An arginine stands on a loop at this site on DNA-3-methyladenine glycosylase II from a Gammaproteobacteria bacterium, on a surface that mixes charged and aromatic side chains. The binder is a 94-residue minibinder.

Target sequence: MNNKYNTKPIYWERAKKYLIKNDHILKKVIQDVDNKHYLTRNSTPFQTLANAIIGQQISVAAASSVLKKLKSNINGFTPRKVHMANSATLKSSGLSRQKIEYLSILASKFVTKPTYFYGFKDMSDKVIIDRLCKLKGIGEWTAQMYLIFQLNRPDIMPLADIGFVNSAVRIYDIKEPKLENLMKVSEKWGHYKTVAVWYIWRIIDPEVVQY

Starting design: MLEKVIQAIKNMSPKDFREFKRLARAIDKMMRNGNVDDEEELKRLVKEALAILKKYGVTLDDLGVDSPDSINDLLMAGFVIYEVMYDLGLDEDE

Predicted starting complex, target first:
């Protein structure tokens, strides 16, 4: 029983084979990454969205530092604890005024109507993005992080992610107009854009990131 | 957090696993409709699932349950329970 189940997305190995066959640049990247590393989920729905908000426009290392301070300052990381925390405590964790507002709105929604975040497995990626983006502080990038890291959706391409875009532009030698031409390159990835993006992230962040 | 829940499921006795799976499916059915008219039944189902998880080392804090008598906190725990079952492919096993 125990060894039958794993947390690897069901498409992961199929996606790797497809990308290796259809993209010689990604083939090298995939072959350089340890086979034990793959996209995993280890956070609650609240934590994934909250981590993505914390991570907006700062480095992974800076976001990790803020999160550690926040967990210590409020003795945990749950919607209710964030909802009940005062602004001074949140600010002392290293959160900007805007992120404090965004986290407070998110936490309040989880506390008062958690079913807002339920049933996504039956919805398209676009519907989920539109639903999440109704919350102040959740833009397309933050919603896409949720689709990738919480829902493990296989075909997400976050064009607002500067790390992904800059790395892809460099390794594929993409010319102007860069976003349009990146979209053309991404056609090689088929329906596995999430997996391609995840491996491209390894070029700039060799440590595996989990939200 | 989710790793603890996954490990607990992997370590469950066959009896506990069958009951946990039954509870998770019942919780999902009630939550999926967005209708929690029978709040006491939902609380009971989630508390029973949490009791099984506790036998395998999962605490209420691991699941983000700060107020165990709050229906909304229990719904959030129900979320985590069902999402783990779904990720493991256990929501469709017969």
């Amino acid at each position: 029983m125990n060894n039958k189940y794993n947390t690897k997305p069901i498409y992961w190995e199929r996606a790797k084979k497809y990308l290796i066959k259809n993209d010689h640049i990604l083939k090298k990247v995939i072959q350089d990454v340890d086979n034990k590393h793959y996209l995993t989920r280890n956070s609650t729905p609240f934590q994934t969205l909250a981590n993505a908000i914390i991570g907006q426009q700062i480095s992974v290392a800076a976001a990790s530092s803020v999160l550690k301070k926040l967990k210590s300052n409020i003795n945990g990381f749950t919607p209710r604890k964030v909802h009940m925390a005062n602004s001074a405590t949140l600010k002392s964790s290293g959160l900007s005024r805007q992120k404090i507002e965004y986290l407070s709105i998110l936490a309040s929604k989880f506390v008062t109507k958690p079913t807002y975040f339920y049933g996504f497995k039956d919805m398209s990626d676009k519907v989920i993005i539109d639903r999440l983006c109704k919350l102040k502080g959740i833009g397309e990038w933050t919603a896409q992080m949720y689709l990738i890291f919480q829902l493990n959706r296989p075909d997400i391409m976050p064009l607002a992610d500067i790390g992904f875009v800059n790395s892809a532009v460099r390794i594929y030698d993409i010319k102007e107009p860069k976003l349009e031409n990146l979209m053309k390159v991404s056609e090689k990835w088929g329906h596995y854009k999430t997996v391609a993006v995840w491996y491209i992230w390894r070029i700039i962040d060799p440590e595996v990131v989990q939200y | 957090m989710l790793e603890k829940v996954i490990q607990a499921i992997k370590n469950m006795s066959p009896k506990d696993f069958r009951e946990f799976k039954r509870l998770a499916r019942a919780i999902d059915k009630m939550m999926r409709n967005g209708n929690v008219d029978d709040e006491e039944e939902l609380k009971r189902l989630v508390k029973e699932a949490l009791a099984i998880l506790k036998k395998y080392g999962v605490t209420l804090d691991d699941l983000g349950v700060d107020s165990p008598d709050s229906i909304n906190d229990l719904l959030m725990a129900g979320f985590v329970i069902y999402e783990v079952m779904y990720d493991l492919g256990l929501d469709e096993d017969e």

Nothing here is measured: the structures are computed, and each swap's effect is inferred from how a model rates the interface.

## Step 1: N-terminus and helix 4

Problem: What do the binder swaps M1→Q, L2→Y and Y86→Q do?

Solution: Predicted affinity is lower, so the starting design stays. Binder Y2 gains a hydrogen bond to target Q150 but gives up leucine's packing on target N42. Binder Q86 only grazes target K121, where tyrosine packed, and position 1 remains peripheral. The lost packing may outweigh the new bond.

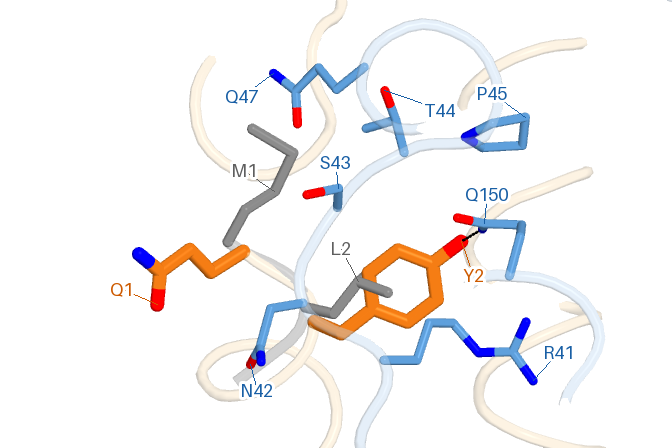
L2→Y and M1→Q near target R41, N42 and Q150, with old side chains gray, new ones orange and target residues blue. Only one of the repeated predictions is pictured each time, with dashes for its possible hydrogen bonds; the discussion ignores those that don't recur across predictions.

## Step 2: Helices 1 and 4

Problem: How do K10→M, E83→Q and L88→E fare together?

Solution: The variant scores far below the start and cannot be placed reliably. Originally, binder K10 and L88 rest against target Y5, and binder E83 forms a salt bridge with target R41. Putting a charge against the tyrosine ring may be costly, but no swap is isolated.

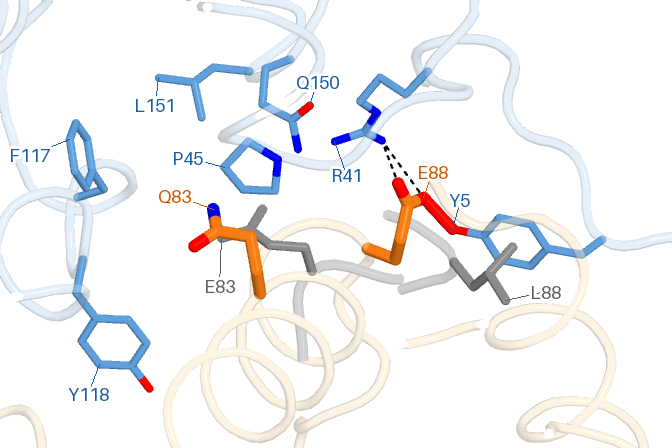
E83→Q and L88→E with target Y5, R41 and Q150.

## Step 3: Two rings and a valine

Problem: What follows from L2→F, Y86→W and D87→V?

Solution: They are predicted to weaken binding greatly, leaving the binder's position uncertain. Valine cannot keep the salt bridge from binder D87 to target R41. The bulkier rings might also fit poorly by target N42 and K121.

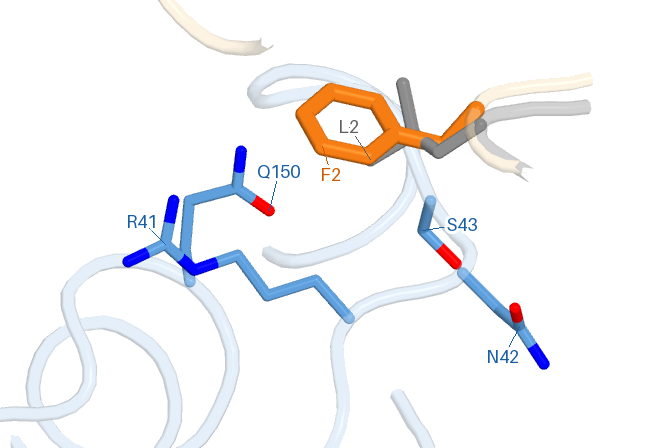
L2→F beside target R41, N42 and S43.

## Step 4: A loop and helix 4

Problem: How does the design respond to D66→S and Y86→R?

Solution: It becomes a much poorer predicted binder, with no dependable pose. Binder D66 normally hydrogen-bonds to target T78 and pairs with target K81. Serine removes that charge, while binder R86 would bring a positive one near target K121. Both plausibly suit this basic surface badly.

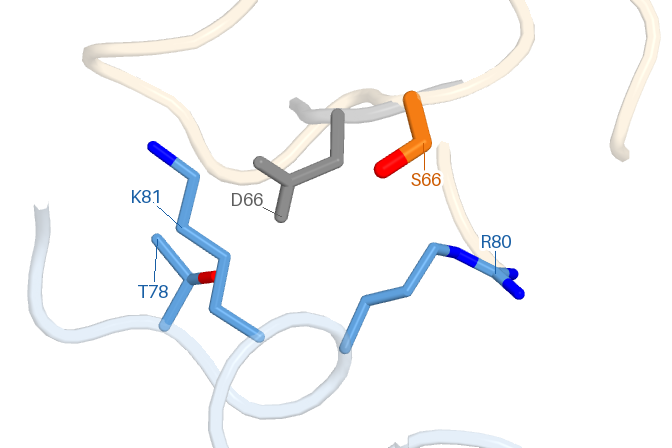
D66→S among target T78, R80 and K81.

## Step 5: Position 2

Problem: Does L2→V, in the opening loop, matter on its own?

Solution: Predicted affinity is about unchanged, and leucine stays. Valine still packs against target N42 and S43, though no longer against target R41, while binder K10 picks up target N3. A smaller aliphatic side chain seems sufficient here.

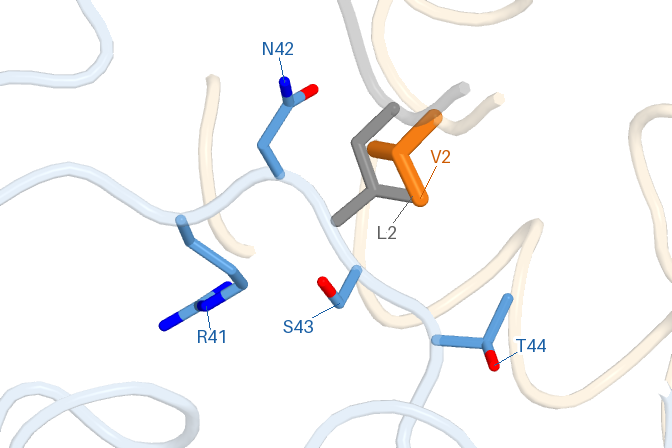
L2→V with target R41, N42 and S43.

## Step 6: Two leucines

Problem: What comes of I6→L in helix 1 and Y86→L in helix 4?

Solution: The pair scores about level with the start and is not kept. Binder L6 lies against target T7 and binder L86 against target K121, like their predecessors. Leucine apparently supplies comparable nonpolar surface.

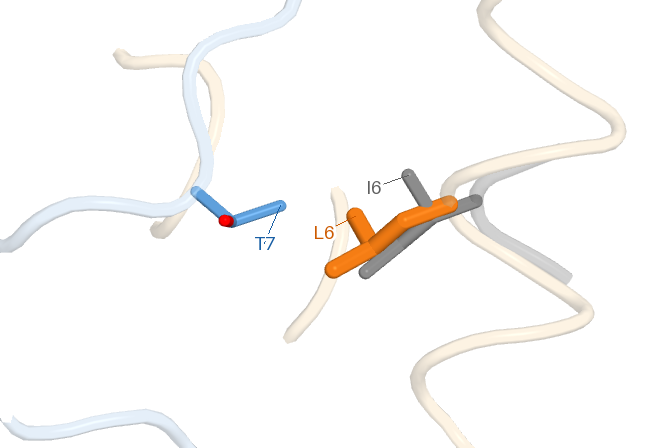
I6→L next to target T7.

## Step 7: Position 65

Problem: What does V65→I, one extra carbon in a loop, do?

Solution: Predicted affinity is higher, making this the best design so far. Valine has no stable target contact, and isoleucine only brushes target T78. Target P114 gains packing from binder M76 and loses it from binder F79, while binder E83 loses its salt bridge to target R41. These contacts do not clearly explain the gain.

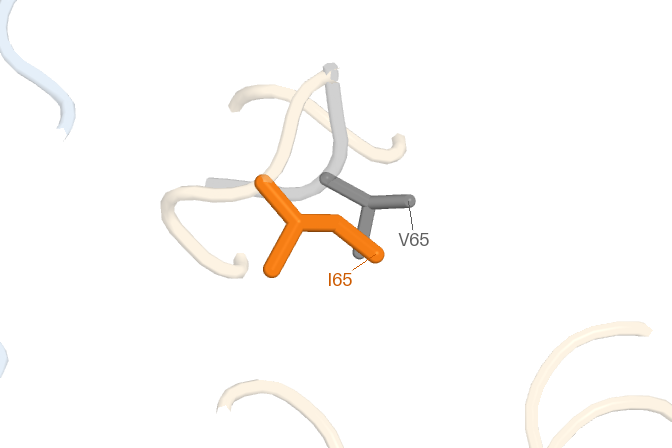
V65→I, with no target residue near enough to draw.

## Step 8: Position 3

Problem: With binder I65 carried forward, how does E3→Q in helix 1 fare?

Solution: It roughly ties the best design so far and is dropped. Glutamate skims target N42, whereas glutamine hydrogen-bonds to the backbone of target R41. Such a bond may merely replace one to water.

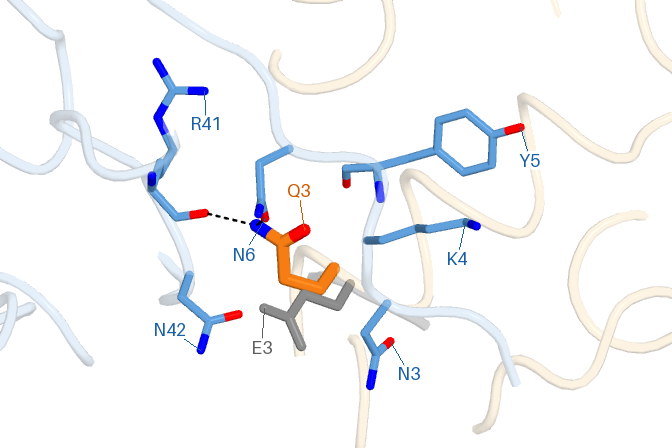
E3→Q near target R41 and N42.

## Step 9: Helices 2 and 4

Problem: What happens when R32→L and D73→N remove two charges?

Solution: Predicted affinity is far lower, and no trustworthy complex emerges. The swaps eliminate salt bridges from binder R32 to target D122 and from binder D73 to target R80. Any relief of repulsion between binder R32 and target K121 seems too little to compensate.

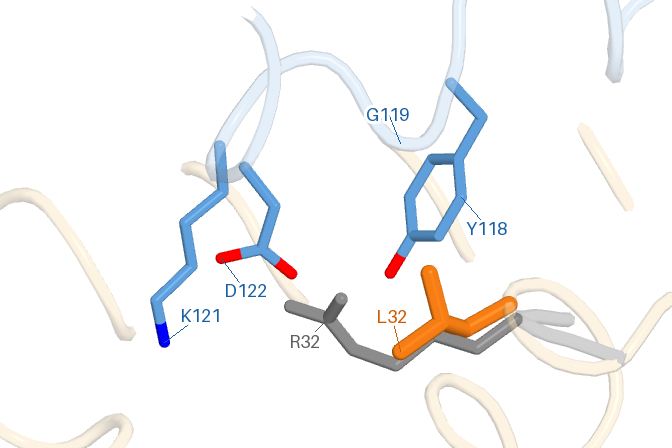
R32→L with target Y118, K121 and D122.

## Step 10: Helix 4 and the tail

Problem: What is the effect of E83→R with D91→S?

Solution: This scores far below the best design so far, without a settled pose. Beforehand, binder E83 hydrogen-bonds with target R41 and Q150, and binder D91 pairs with target K121. An arginine facing target R41 could be repelled, though the two swaps are not separated.

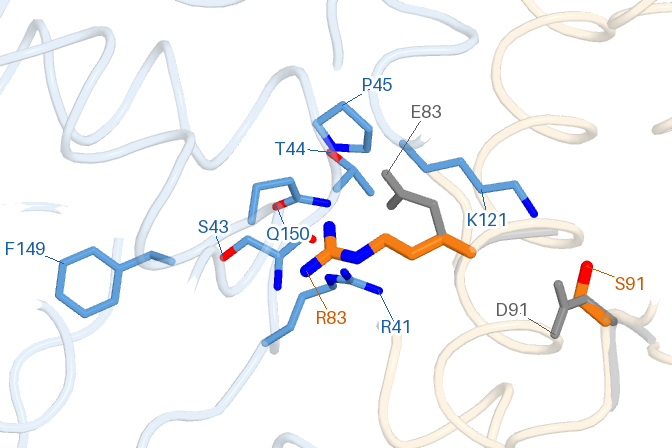
E83→R and D91→S, laid onto the earlier design's pose, near target R41, K121 and Q150.

## Step 11: Two aspartates

Problem: How do D61→L in a loop and D73→W in helix 4 fare?

Solution: The result is a far poorer predicted binder whose placement is unreliable. Binder D61 and D73 pair with target K81 and R80, respectively, which hydrophobic side chains cannot do. As in step 9, losing binder D73 is a suspect, but it is not tested alone.

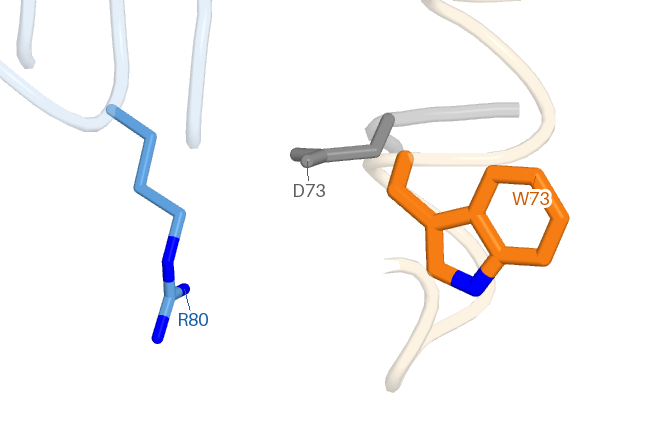
D73→W beside target R80.

## Step 12: Position 76

Problem: What does M76→N do in helix 4?

Solution: It is predicted to weaken binding. Methionine packs against target P79, F110 and P114. Asparagine hydrogen-bonds to the backbone of target F110 but packs only on target P114. This nonpolar patch appears to prefer coverage by a long, flexible side chain.

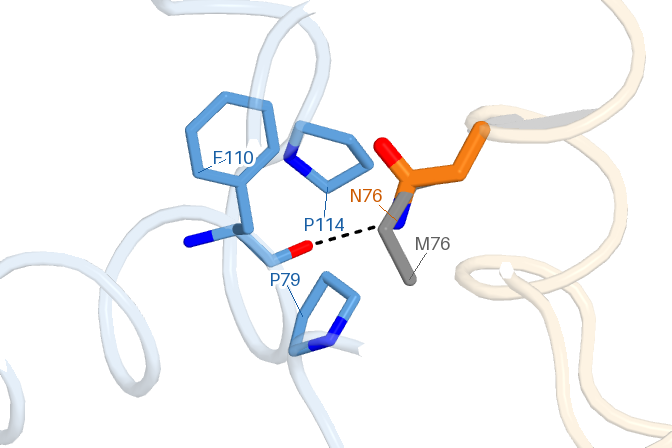
M76→N among target P79, F110 and P114.

## Step 13: Position 6

Problem: How does I6→E in helix 1 compare?

Solution: Predicted affinity is much lower, with no convincing pose. Isoleucine by now touches target T7 only lightly, so contacts explain little. Since leucine is tolerated in step 6, a charge here may disturb the binder's own packing.

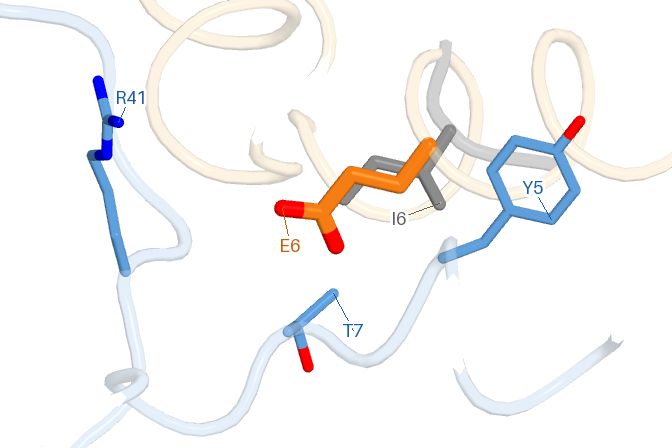
I6→E near target Y5, T7 and R41.

## Step 14: Positions 79, 83 and 91

Problem: What do F79→I and E83→Q in helix 4 do, together with D91→G in the tail?

Solution: They are predicted to strengthen binding, and all join the best design so far. Binder I79 keeps phenylalanine's contact with target Y118 but trades target P45 and F117 for P114. Binder Q83 retains a backbone hydrogen bond to target R41, and binder G91 gives up the salt bridge to target K121. Elsewhere, binder F17 now meets target Y5. Repacking may account for the gain, but no single swap can be credited. The result also suggests that E83→Q is not the sole cause in step 2.

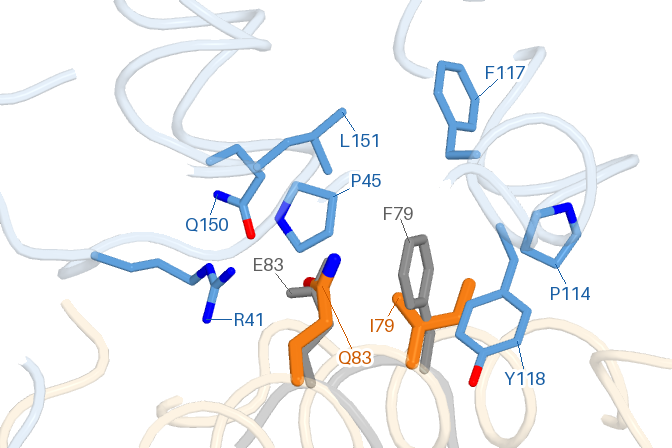
F79→I and E83→Q with target R41, P114 and Y118.

## Step 15: Positions 86 and 88

Problem: What follows when Y86→S and L88→A shrink two side chains in helix 4?

Solution: The variant scores above the best design so far and replaces it. Binder position 86 exchanges a glancing contact with target K121 for one with target R41. Alanine still packs on target Y5, which gains packing from binder I9 and a hydrogen bond from the backbone of binder V84. Smaller side chains may let that tyrosine settle closer.

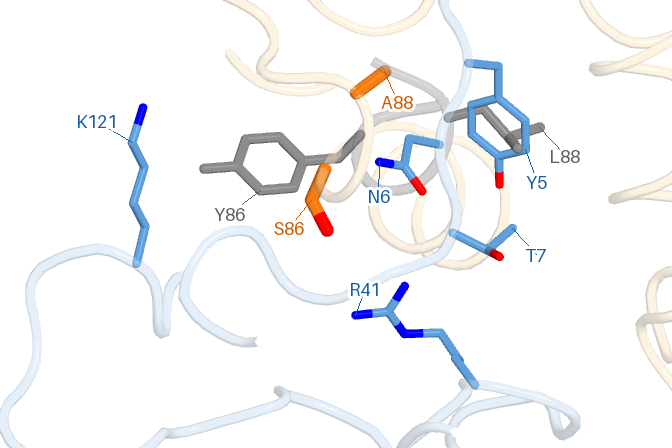
L88→A and Y86→S near target Y5, R41 and K121.

## Step 16: Position 70

Problem: Does the loop swap S70→D make a difference?

Solution: Predicted affinity holds about steady, so serine remains. Its hydrogen bond to target R80 becomes a salt bridge. That arginine already pairs with binder D73, so another acid may add little.

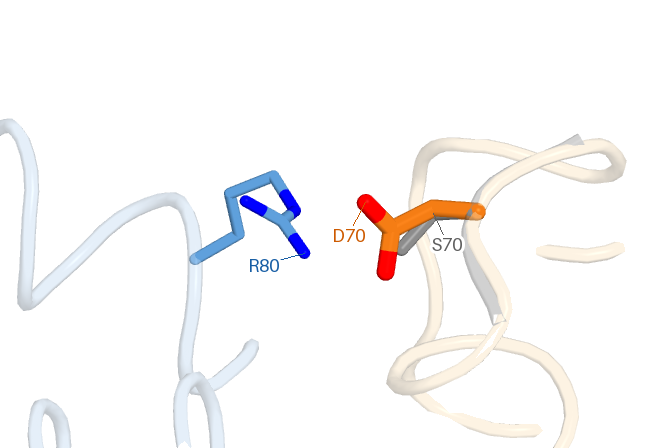
S70→D facing target R80.

## Step 17: Two asparagines

Problem: How do D87→N and A88→N fare in helix 4?

Solution: They give a comparable predicted binder and are not adopted. Binder N87 trades the salt bridge with target R41 for hydrogen bonds to target N6, T7 and K8. Binder N88 stays against target Y5 and bonds to the backbone of target N6. Gains and losses seem to cancel.

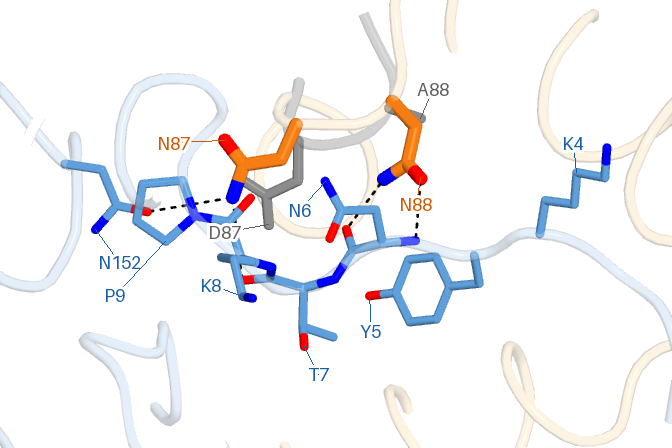
D87→N and A88→N along target Y5, N6, T7 and K8.

## What this target wants

The best design overall comes from step 15 and carries V65→I, F79→I, E83→Q, Y86→S, L88→A and D91→G. Its predicted affinity is far higher than the start's, and its interface is modelled with confidence.

Final design: MLEKVIQAIKNMSPKDFREFKRLARAIDKMMRNGNVDDEEELKRLVKEALAILKKYGVTLDDLGIDSPDSINDLLMAGIVIYQVMSDAGLGEDE

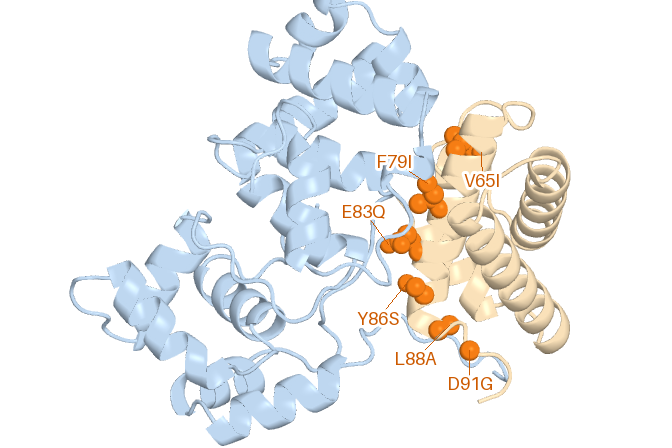
The final complex, with the target pale blue, the binder pale orange and side chains that differ from the start as orange spheres.

The predictions favor a nonpolar face on helix 4: binder L75, M76 and I79 all meet target P114, with methionine also covering target P79 and F110. Around it, they favor complementary charges, with binder D66 and D73 facing target K81 and R80 and binder R32 facing target D122, though that evidence comes from combined swaps. Near target R41, a neutral glutamine at binder position 83 is accommodated. Small residues at binder positions 86 and 88 are favored as a pair, alongside fuller contact with target Y5, and isoleucine is preferred to valine at binder position 65.

On the binder, the predictions disfavor glutamate at position 6, asparagine at 76, and combinations that strip the acids at 66 or 73 or put arginine at 83 or 86. An added hydrogen bond or salt bridge does not by itself promise higher predicted affinity.